# Side-chain replacements in a minibinder against the ribonuclease P protein component

The target was the ribonuclease P protein component from Verrucomicrobiaceae.

Target sequence: MRLPAARRLRSSSEFARVRAEGTSVSGKFVIVNALRHPDGGLWRSGVITSRKVGGAVQRNLARRRLREIIRQSAIQDGVWVVTVARWRILEASYEELKQDWMRAARRARILQQEAAVPGTP

Starting binder sequence: QRFSKKQKKELKELLTPEMIENQRERELAEARRRRAAGEEAPTEEDVEANYEVQEDVFEDLKGDDDDEDQFAAYAFFFPEAVAALQ

Co-folded model of the target and the binder:
């Protein structure tokens, strides 16, 4: 299942802004680049691969896995995130990739905080 | 969105190894400056990871077979060159 159009970064200026103004957190298989958009709109994401990852089939597989992880995540609104695949990304199982992405995203502080539950330990 | 073959050719003509190294040095310097100012900034390791992939994407520009989905890679890694096309 694909991300809806409203959740995709599309223009060259959006990608350029994330590169120029955002912050970067590297994992083993991914790099998470995030910009907190001051207007507080919907979160949006983009995924980047290179031919070092593999051929078209391999790159499509890597992008599909990343988009599914991102779709299942709880990214804060007002965030633009660009996920870059490192060349060894397909050496990871899906679960390893998900954990790597989630750890990088938490370090980038772009995930929704669990609601504080009064009286919970 | 994607870049046309003409735009890709123009990107290749705009980019030199010197420009790419200058971009890397500027990013490292900016990260150092932000950390020194107490701002959140990527570590040098995080910057170098992006540079590693940027080199791979630069090599993609030299190839003959390009996917329609390389638009994001070029716009992200070579923003000054992409801006010059517009």
């Amino acid at each position: 299942m694909r991300l809806p159009a409203a959740r995709r970064l599309r223009s060259s200026s959006e990608f350029a802004r994330v590169r120029a103004e955002g912050t970067s957190v590297s994992g083993k298989f991914v790099i998470v680049n995030a910009l907190r958009h001051p207007d507080g709109g919907l979160w949006r994401s983009g995924v980047i691969t290179s031919r070092k990852v593999g051929g078209a089939v391999q790159r499509n597989l890597a992008r599909r896995r990343l988009r599914e992880i991102i779709r299942q995540s709880a990214i804060q609104d007002g965030v633009w995130v660009v996920t870059v695949a490192r060349w060894r990304i397909l050496e990871a199982s899906y679960e390893e990739l998900k954990q790597d992405w989630m750890r990088a995203a938490r370090r980038a502080r772009i995930l929704q905080q669990e609601a504080a539950v009064p009286g919970t330990p | 969105q994607r870049f046309s073959k003409k735009q890709k050719k123009e990107l290749k003509e705009l980019l030199t190894p010197e420009m790419i190294e200058n971009q890397r040095e500027r990013e490292l310097a900016e990260a150092r400056r932000r950390r020194a100012a107490g701002e959140e900034a990527p570590t040098e390791e995080d910057v170098e990871a992006n540079y590693e992939v940027q080199e791979d994407v630069f090599e993609d520009l030299k190839g003959d077979d390009d996917d329609e989905d390389q638009f994001a890679a070029y716009a992200f890694f070579f923003p000054e060159a992409v801006a010059a096309l517009q």

All structures and outcomes here were predicted computationally, and none was tested by experiment.

## Binder helix 4 and the contact with target Arg19

The first candidate had tyrosine in place of Phe77, in binder helix 4, and its predicted binding was stronger than that of the starting design. Both rings rested against target Val84, so the contacts did not explain what the added hydroxyl contributed. This candidate became the template, carrying Tyr77 forward.

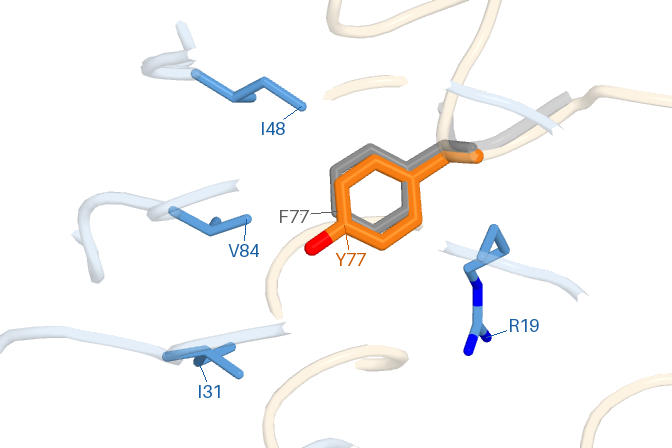
Tyrosine in place of Phe77 near target Arg19, Ile31, Ile48 and Val84, with the old side chain gray, the new one orange and target residues blue. Throughout, dashed lines are the polar contacts of just the one model drawn; the discussion ignores those that don't recur across predictions.

Aspartate in place of Ala75, also in helix 4, was predicted to be harmless. Like alanine, it lay against target Ser12, a small polar neighbor that may accommodate a charge. Binder Phe71 lost contact with target Ser11 and Ser12 at no evident cost. The template was retained.

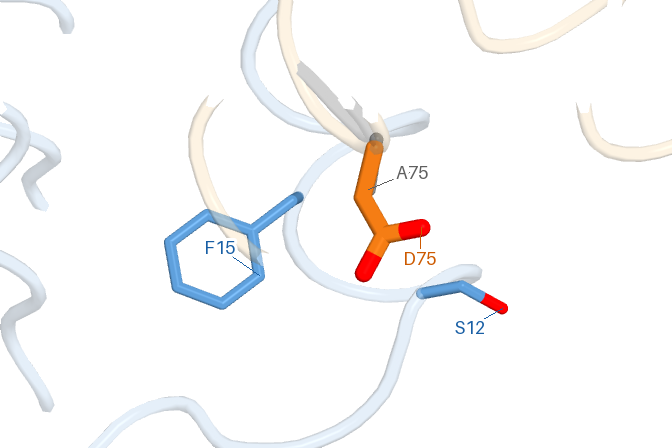
Aspartate in place of Ala75, with target Ser12 and Phe15.

With asparagine in place of Glu27 in helix 2 and aspartate in place of Phe76 in helix 4, predicted binding was far weaker, and the binder could not be reliably positioned. Glu27 had formed a salt bridge with target Arg19. Phe76 had filled a largely hydrophobic pocket made by target Phe15, Val18, Arg19, Asn33, Ile48 and Val82. Burying a carboxylate there was a plausible cause, although this candidate could not separate the two replacements.

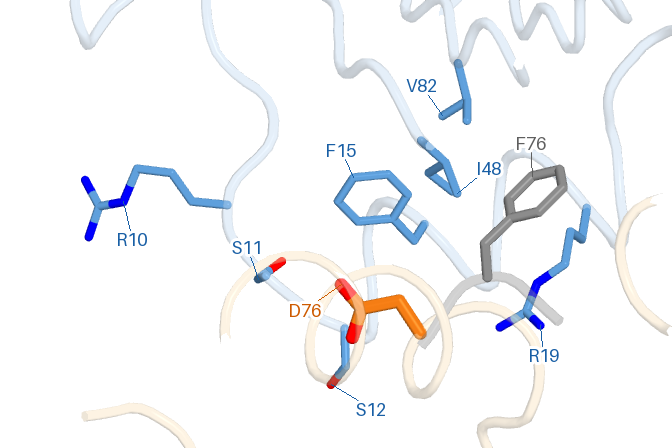
Aspartate in place of Phe76, with target Phe15, Arg19, Ile48 and Val82.

Isoleucine in place of Phe71, in helix 4, left predicted affinity about the same. The ring had touched target Ser11 and Ser12, whereas isoleucine made no lasting contact. Small polar residues probably offered the ring little to bury. The replacement was not kept.

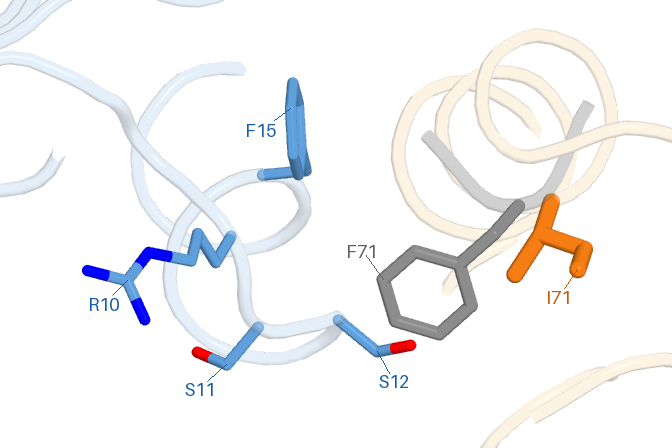
Isoleucine in place of Phe71, with target Arg10, Ser11, Ser12 and Phe15.

## Binder helix 3 and its surroundings

Predicted affinity was lower with glutamine in place of Glu52 and leucine in place of Val57, both in helix 3. Glutamine lost the salt bridge to target Arg86, while leucine reached target Ser50, which valine had only grazed. The lost charge pair may have outweighed the added contact, but neither replacement was tested alone.

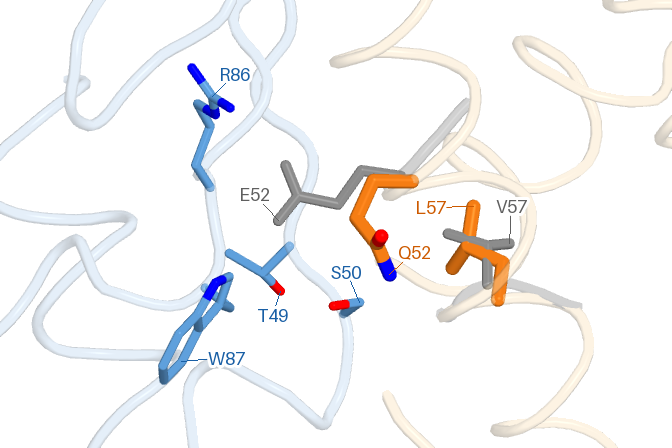
Glutamine in place of Glu52 and leucine in place of Val57, with target Thr49, Ser50, Arg86 and Trp87.

A candidate with leucine in place of both Gln70 and Ala72, in helix 4, showed no clear change in predicted binding. Leu70 met target Ser50 and Arg59, where glutamine had only brushed Thr49, and Leu72 kept alanine's contact with target Phe15. The added contacts were with polar residues, which may have rewarded hydrophobic bulk poorly. The template stood.

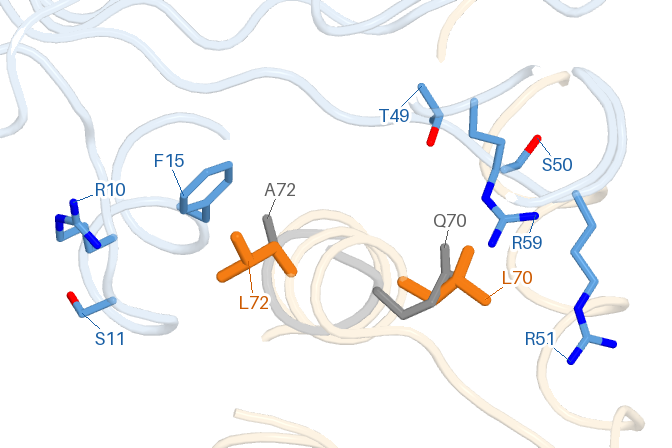
Leucine in place of Gln70 and Ala72, with target Phe15, Thr49, Ser50 and Arg59.

Leucine in place of Pro42, in the loop before helix 3, was predicted to be harmless. Proline had made marginal contact with target Ser24, and leucine lay against both Thr23 and Ser24. Covering this polar surface brought no evident benefit, and Pro42 stayed.

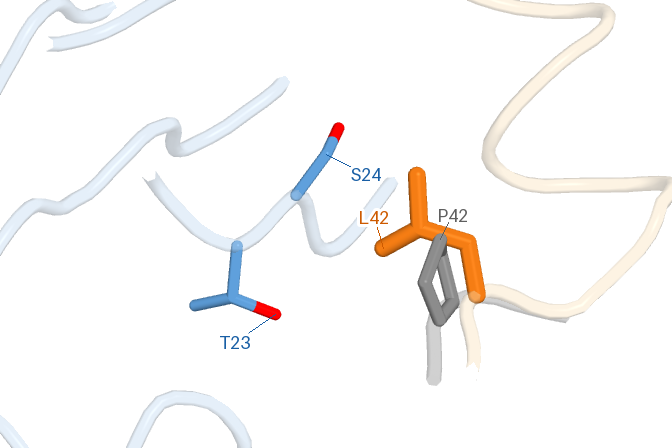
Leucine in place of Pro42, with target Thr23 and Ser24.

Tryptophan in place of Ala49 together with phenylalanine in place of Asp60, both in helix 3, made predicted binding much weaker. Tryptophan extended alanine's contact with target Ile31 to Arg86 and Trp87. Phenylalanine still touched target Arg51 but lost aspartate's hydrogen bond to its backbone and the contact with Ser50. Binder Asp46 also lost contacts along target Ser24 to Ser26, suggesting that the helix had shifted. Either replacement could have been responsible.

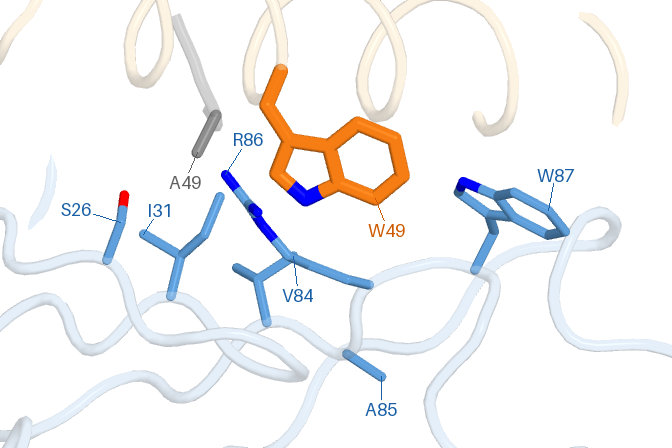
Tryptophan in place of Ala49, with target Ile31, Arg86 and Trp87.

Aspartate in place of Asn50, in helix 3, lowered predicted affinity. Asparagine had hydrogen-bonded to target Ser24 and Asn33 and touched Ile31. Aspartate exchanged these for a salt bridge with target Arg19, and binder Tyr51 lost its hydrogen bond to that arginine. An amide, which can both donate and accept hydrogen bonds, apparently suited this site better than a charge.

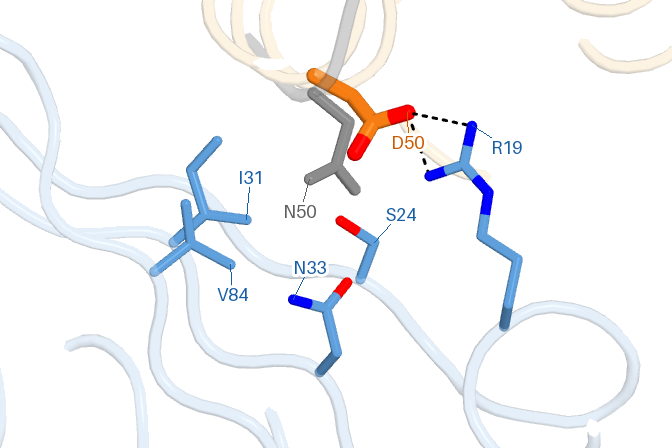
Aspartate in place of Asn50, with target Arg19, Ser24, Ile31 and Asn33.

## The target's first helix and strands

Predicted binding was essentially unchanged with leucine in place of Phe71. Like isoleucine, it gave up the ring's contacts with target Ser11 and Ser12, supporting the inference that they contributed little. The template remained as it was.

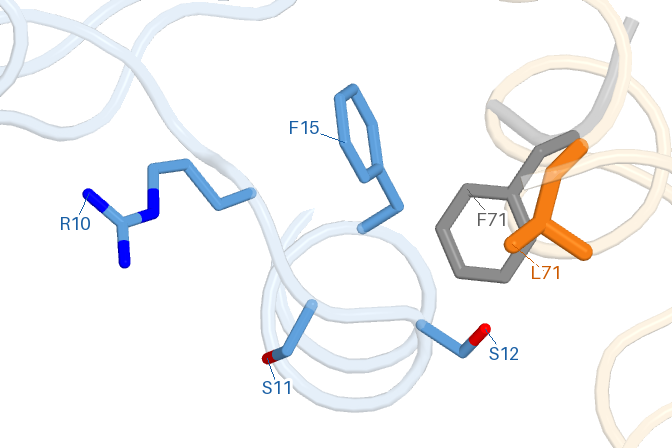
Leucine in place of Phe71, with target Arg10, Ser11, Ser12 and Phe15.

Methionine in place of Val53 in helix 3, combined with valine in place of Phe76, was predicted to be harmful. Methionine kept the contact with target Val84 and added Thr49 and Ser50. Val76 still met target Phe15, Arg19 and Ile48 but no longer reached Val18, Asn33 or Val82. An underfilled pocket was a reasonable explanation, though methionine may have shared the cost.

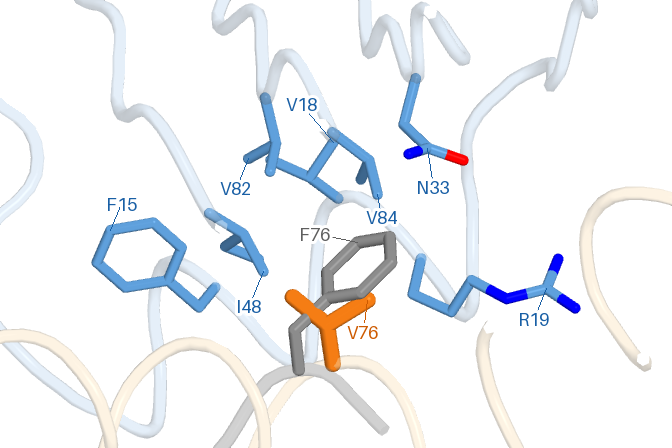
Valine in place of Phe76, with target Phe15, Val18, Arg19, Asn33, Ile48 and Val82.

The candidate with methionine in place of Asp46 in helix 3 and tryptophan in place of Asp66 in the following loop had far lower predicted affinity. Asp46 had touched target Ser24 and Val25, hydrogen-bonded to the side chain and backbone of Ser26, and paired with Arg107. Methionine retained only the Val25 contact. Tryptophan reduced a salt bridge with target Arg51 to a glancing contact. Both removed an acid facing a basic surface, and their separate costs were unresolved.

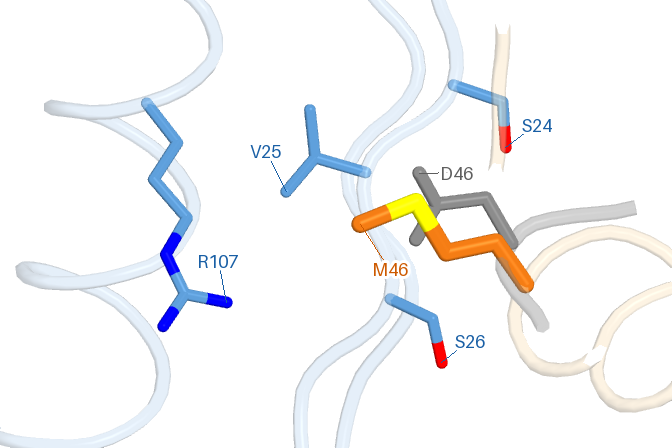
Methionine in place of Asp46, with target Ser24, Val25, Ser26 and Arg107.

Lysine in place of Glu27 and aspartate in place of Glu45, in helix 3, together had little effect on predicted binding. Lysine traded the salt bridge with target Arg19 for a hydrogen bond to its backbone, bringing two positive charges close. Either acid at position 45 only skimmed target Ser26. Tolerance of the charge reversal suggested that the bridge was dispensable. Neither replacement was adopted from this candidate.

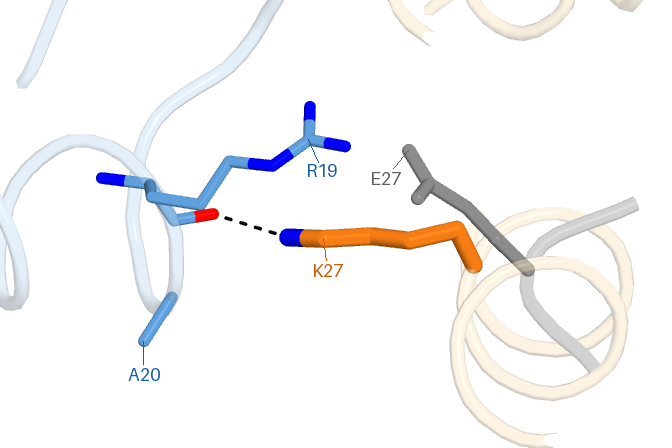
Lysine in place of Glu27, with target Arg19 and Ala20.

## Around target Arg51, Arg19, Val84 and Phe15

Proline in place of Asp60 was predicted to be very harmful. The contact with target Ser50 and the hydrogen bond to the Arg51 backbone disappeared, and binder Asp67 lost its salt bridges to target Arg59 and Arg63. Phenylalanine had lost the same hydrogen bond, suggesting that Asp60 anchored this region. Proline may also have distorted the binder's backbone.

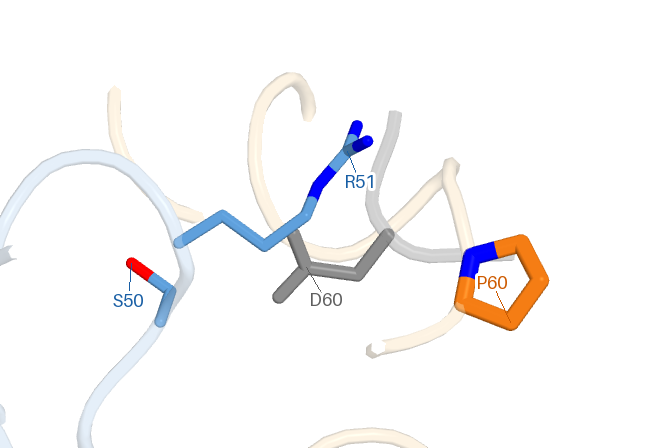
Proline in place of Asp60, with target Ser50 and Arg51.

With serine in place of Glu27, predicted affinity held about level, and the template was kept. Serine made no persistent target contact, so the salt bridge to target Arg19 was lost without evident penalty. This pointed to Asp76 as the likelier cause of the large drop in the earlier Asn27 candidate.

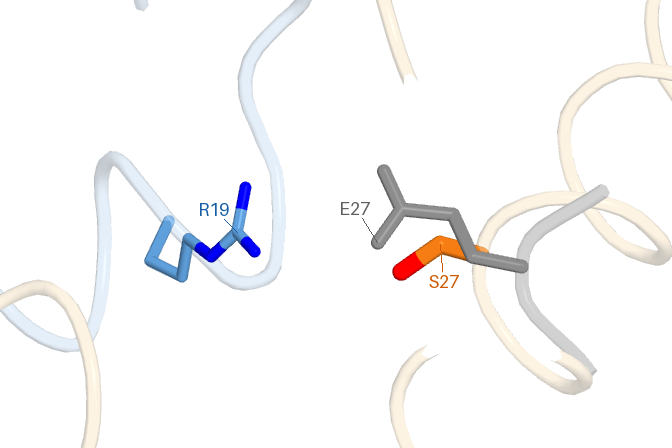
Serine in place of Glu27, with target Arg19.

Predicted binding was much weaker with lysine in place of Asp60 and aspartate in place of Ala73, in helix 4. Lysine touched target Arg51 but, like phenylalanine and proline, lacked the hydrogen bond to its backbone. Position 73 stayed at the fringe of target Ile48 and Thr49. The pattern implicated the loss of Asp60, although a cost from Asp73 could not be excluded.

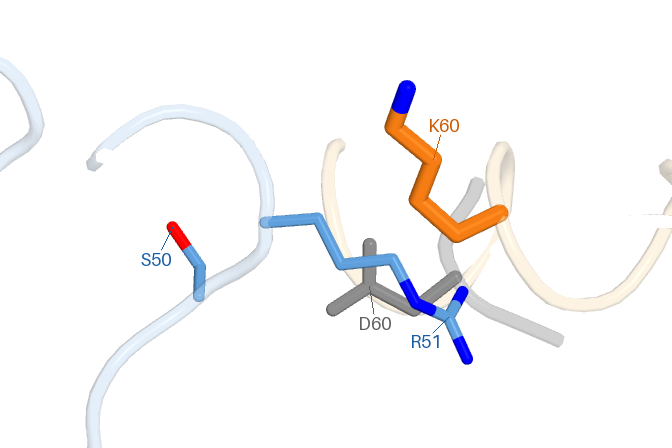
Lysine in place of Asp60, with target Ser50 and Arg51.

Isoleucine in place of Val53 gave lower predicted affinity. Both residues lay against target Val84, and the contacts offered no explanation. Since the Met53 candidate had also lost ground, the site may have had little room beyond valine.

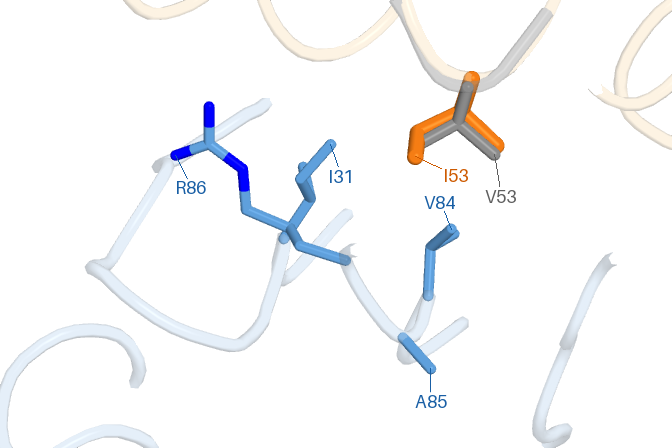
Isoleucine in place of Val53, with target Ile31, Val84, Ala85 and Arg86.

Aspartate in place of Glu45 together with leucine in place of Ala72 gave stronger predicted binding. Position 45 remained marginal to target Ser26, while leucine extended alanine's contact with target Phe15 to Arg10 and Ser11. Binder Ala73 gained contact with target Ile48, and binder Asp64 a backbone hydrogen bond to target Arg51. A closer fit of helix 4 was plausible, but each replacement had appeared earlier in a neutral pair, so neither could be credited alone. Both were carried forward.

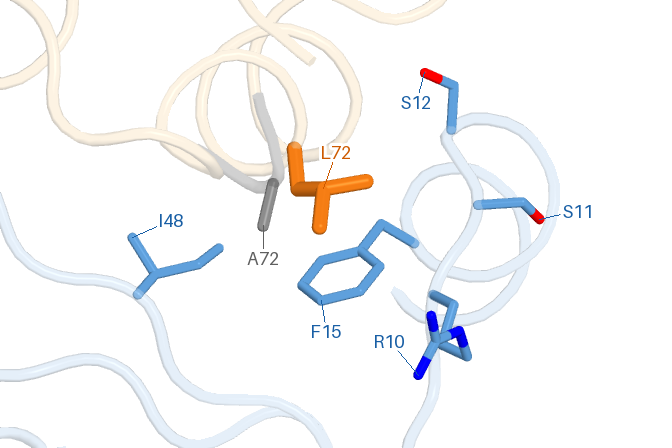
Leucine in place of Ala72, with target Arg10, Ser11, Phe15 and Ile48.

## The complex as a whole

This last candidate, with Asp45, Leu72 and Tyr77, was the best overall. Its interface was modelled with confidence, and its predicted binding was far stronger than that of the starting design.

Final binder sequence: QRFSKKQKKELKELLTPEMIENQRERELAEARRRRAAGEEAPTEDDVEANYEVQEDVFEDLKGDDDDEDQFLAYAFYFPEAVAALQ

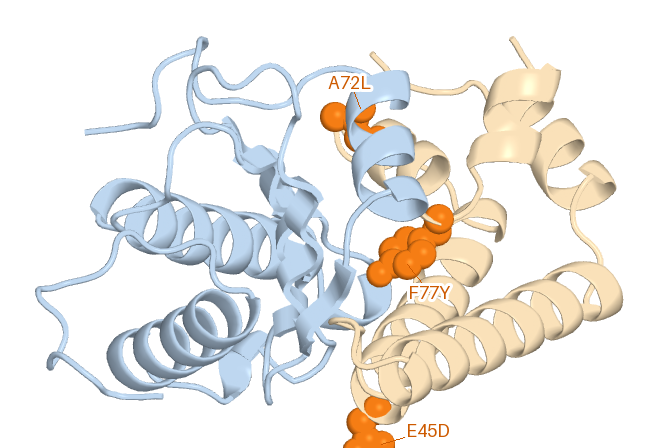
The final complex, with the target pale blue, the binder pale orange and the side chains that differ from the start as orange spheres.

## What the target asks of a binder

The predictions favor a hydrophobic center surrounded by well-placed polar groups. At the center, they favor a large nonpolar side chain such as the binder's Phe76 in the pocket around target Phe15, Val18, Ile48 and Val82, and the compact Val53 against target Val84. Tyrosine is preferred to phenylalanine at binder position 77, and Leu72 beside target Phe15 is favored in combination with Asp45.

Around this center, the clearest preferences are for binder Asp60 at the target Arg51 backbone and a neutral amide at binder position 50, near target Asn33. Evidence from paired replacements also supports keeping binder Asp46 at target Ser26 and Arg107, Glu52 at target Arg86, and Asp66 at target Arg51. Binder positions 27, 42, 71 and 75 appear permissive.

The predictions argue against a small or charged residue at binder position 76, added bulk at 53, an acid at 50, and trading the anchoring aspartates for hydrophobic or basic side chains. A new contact or salt bridge does not by itself imply higher predicted affinity.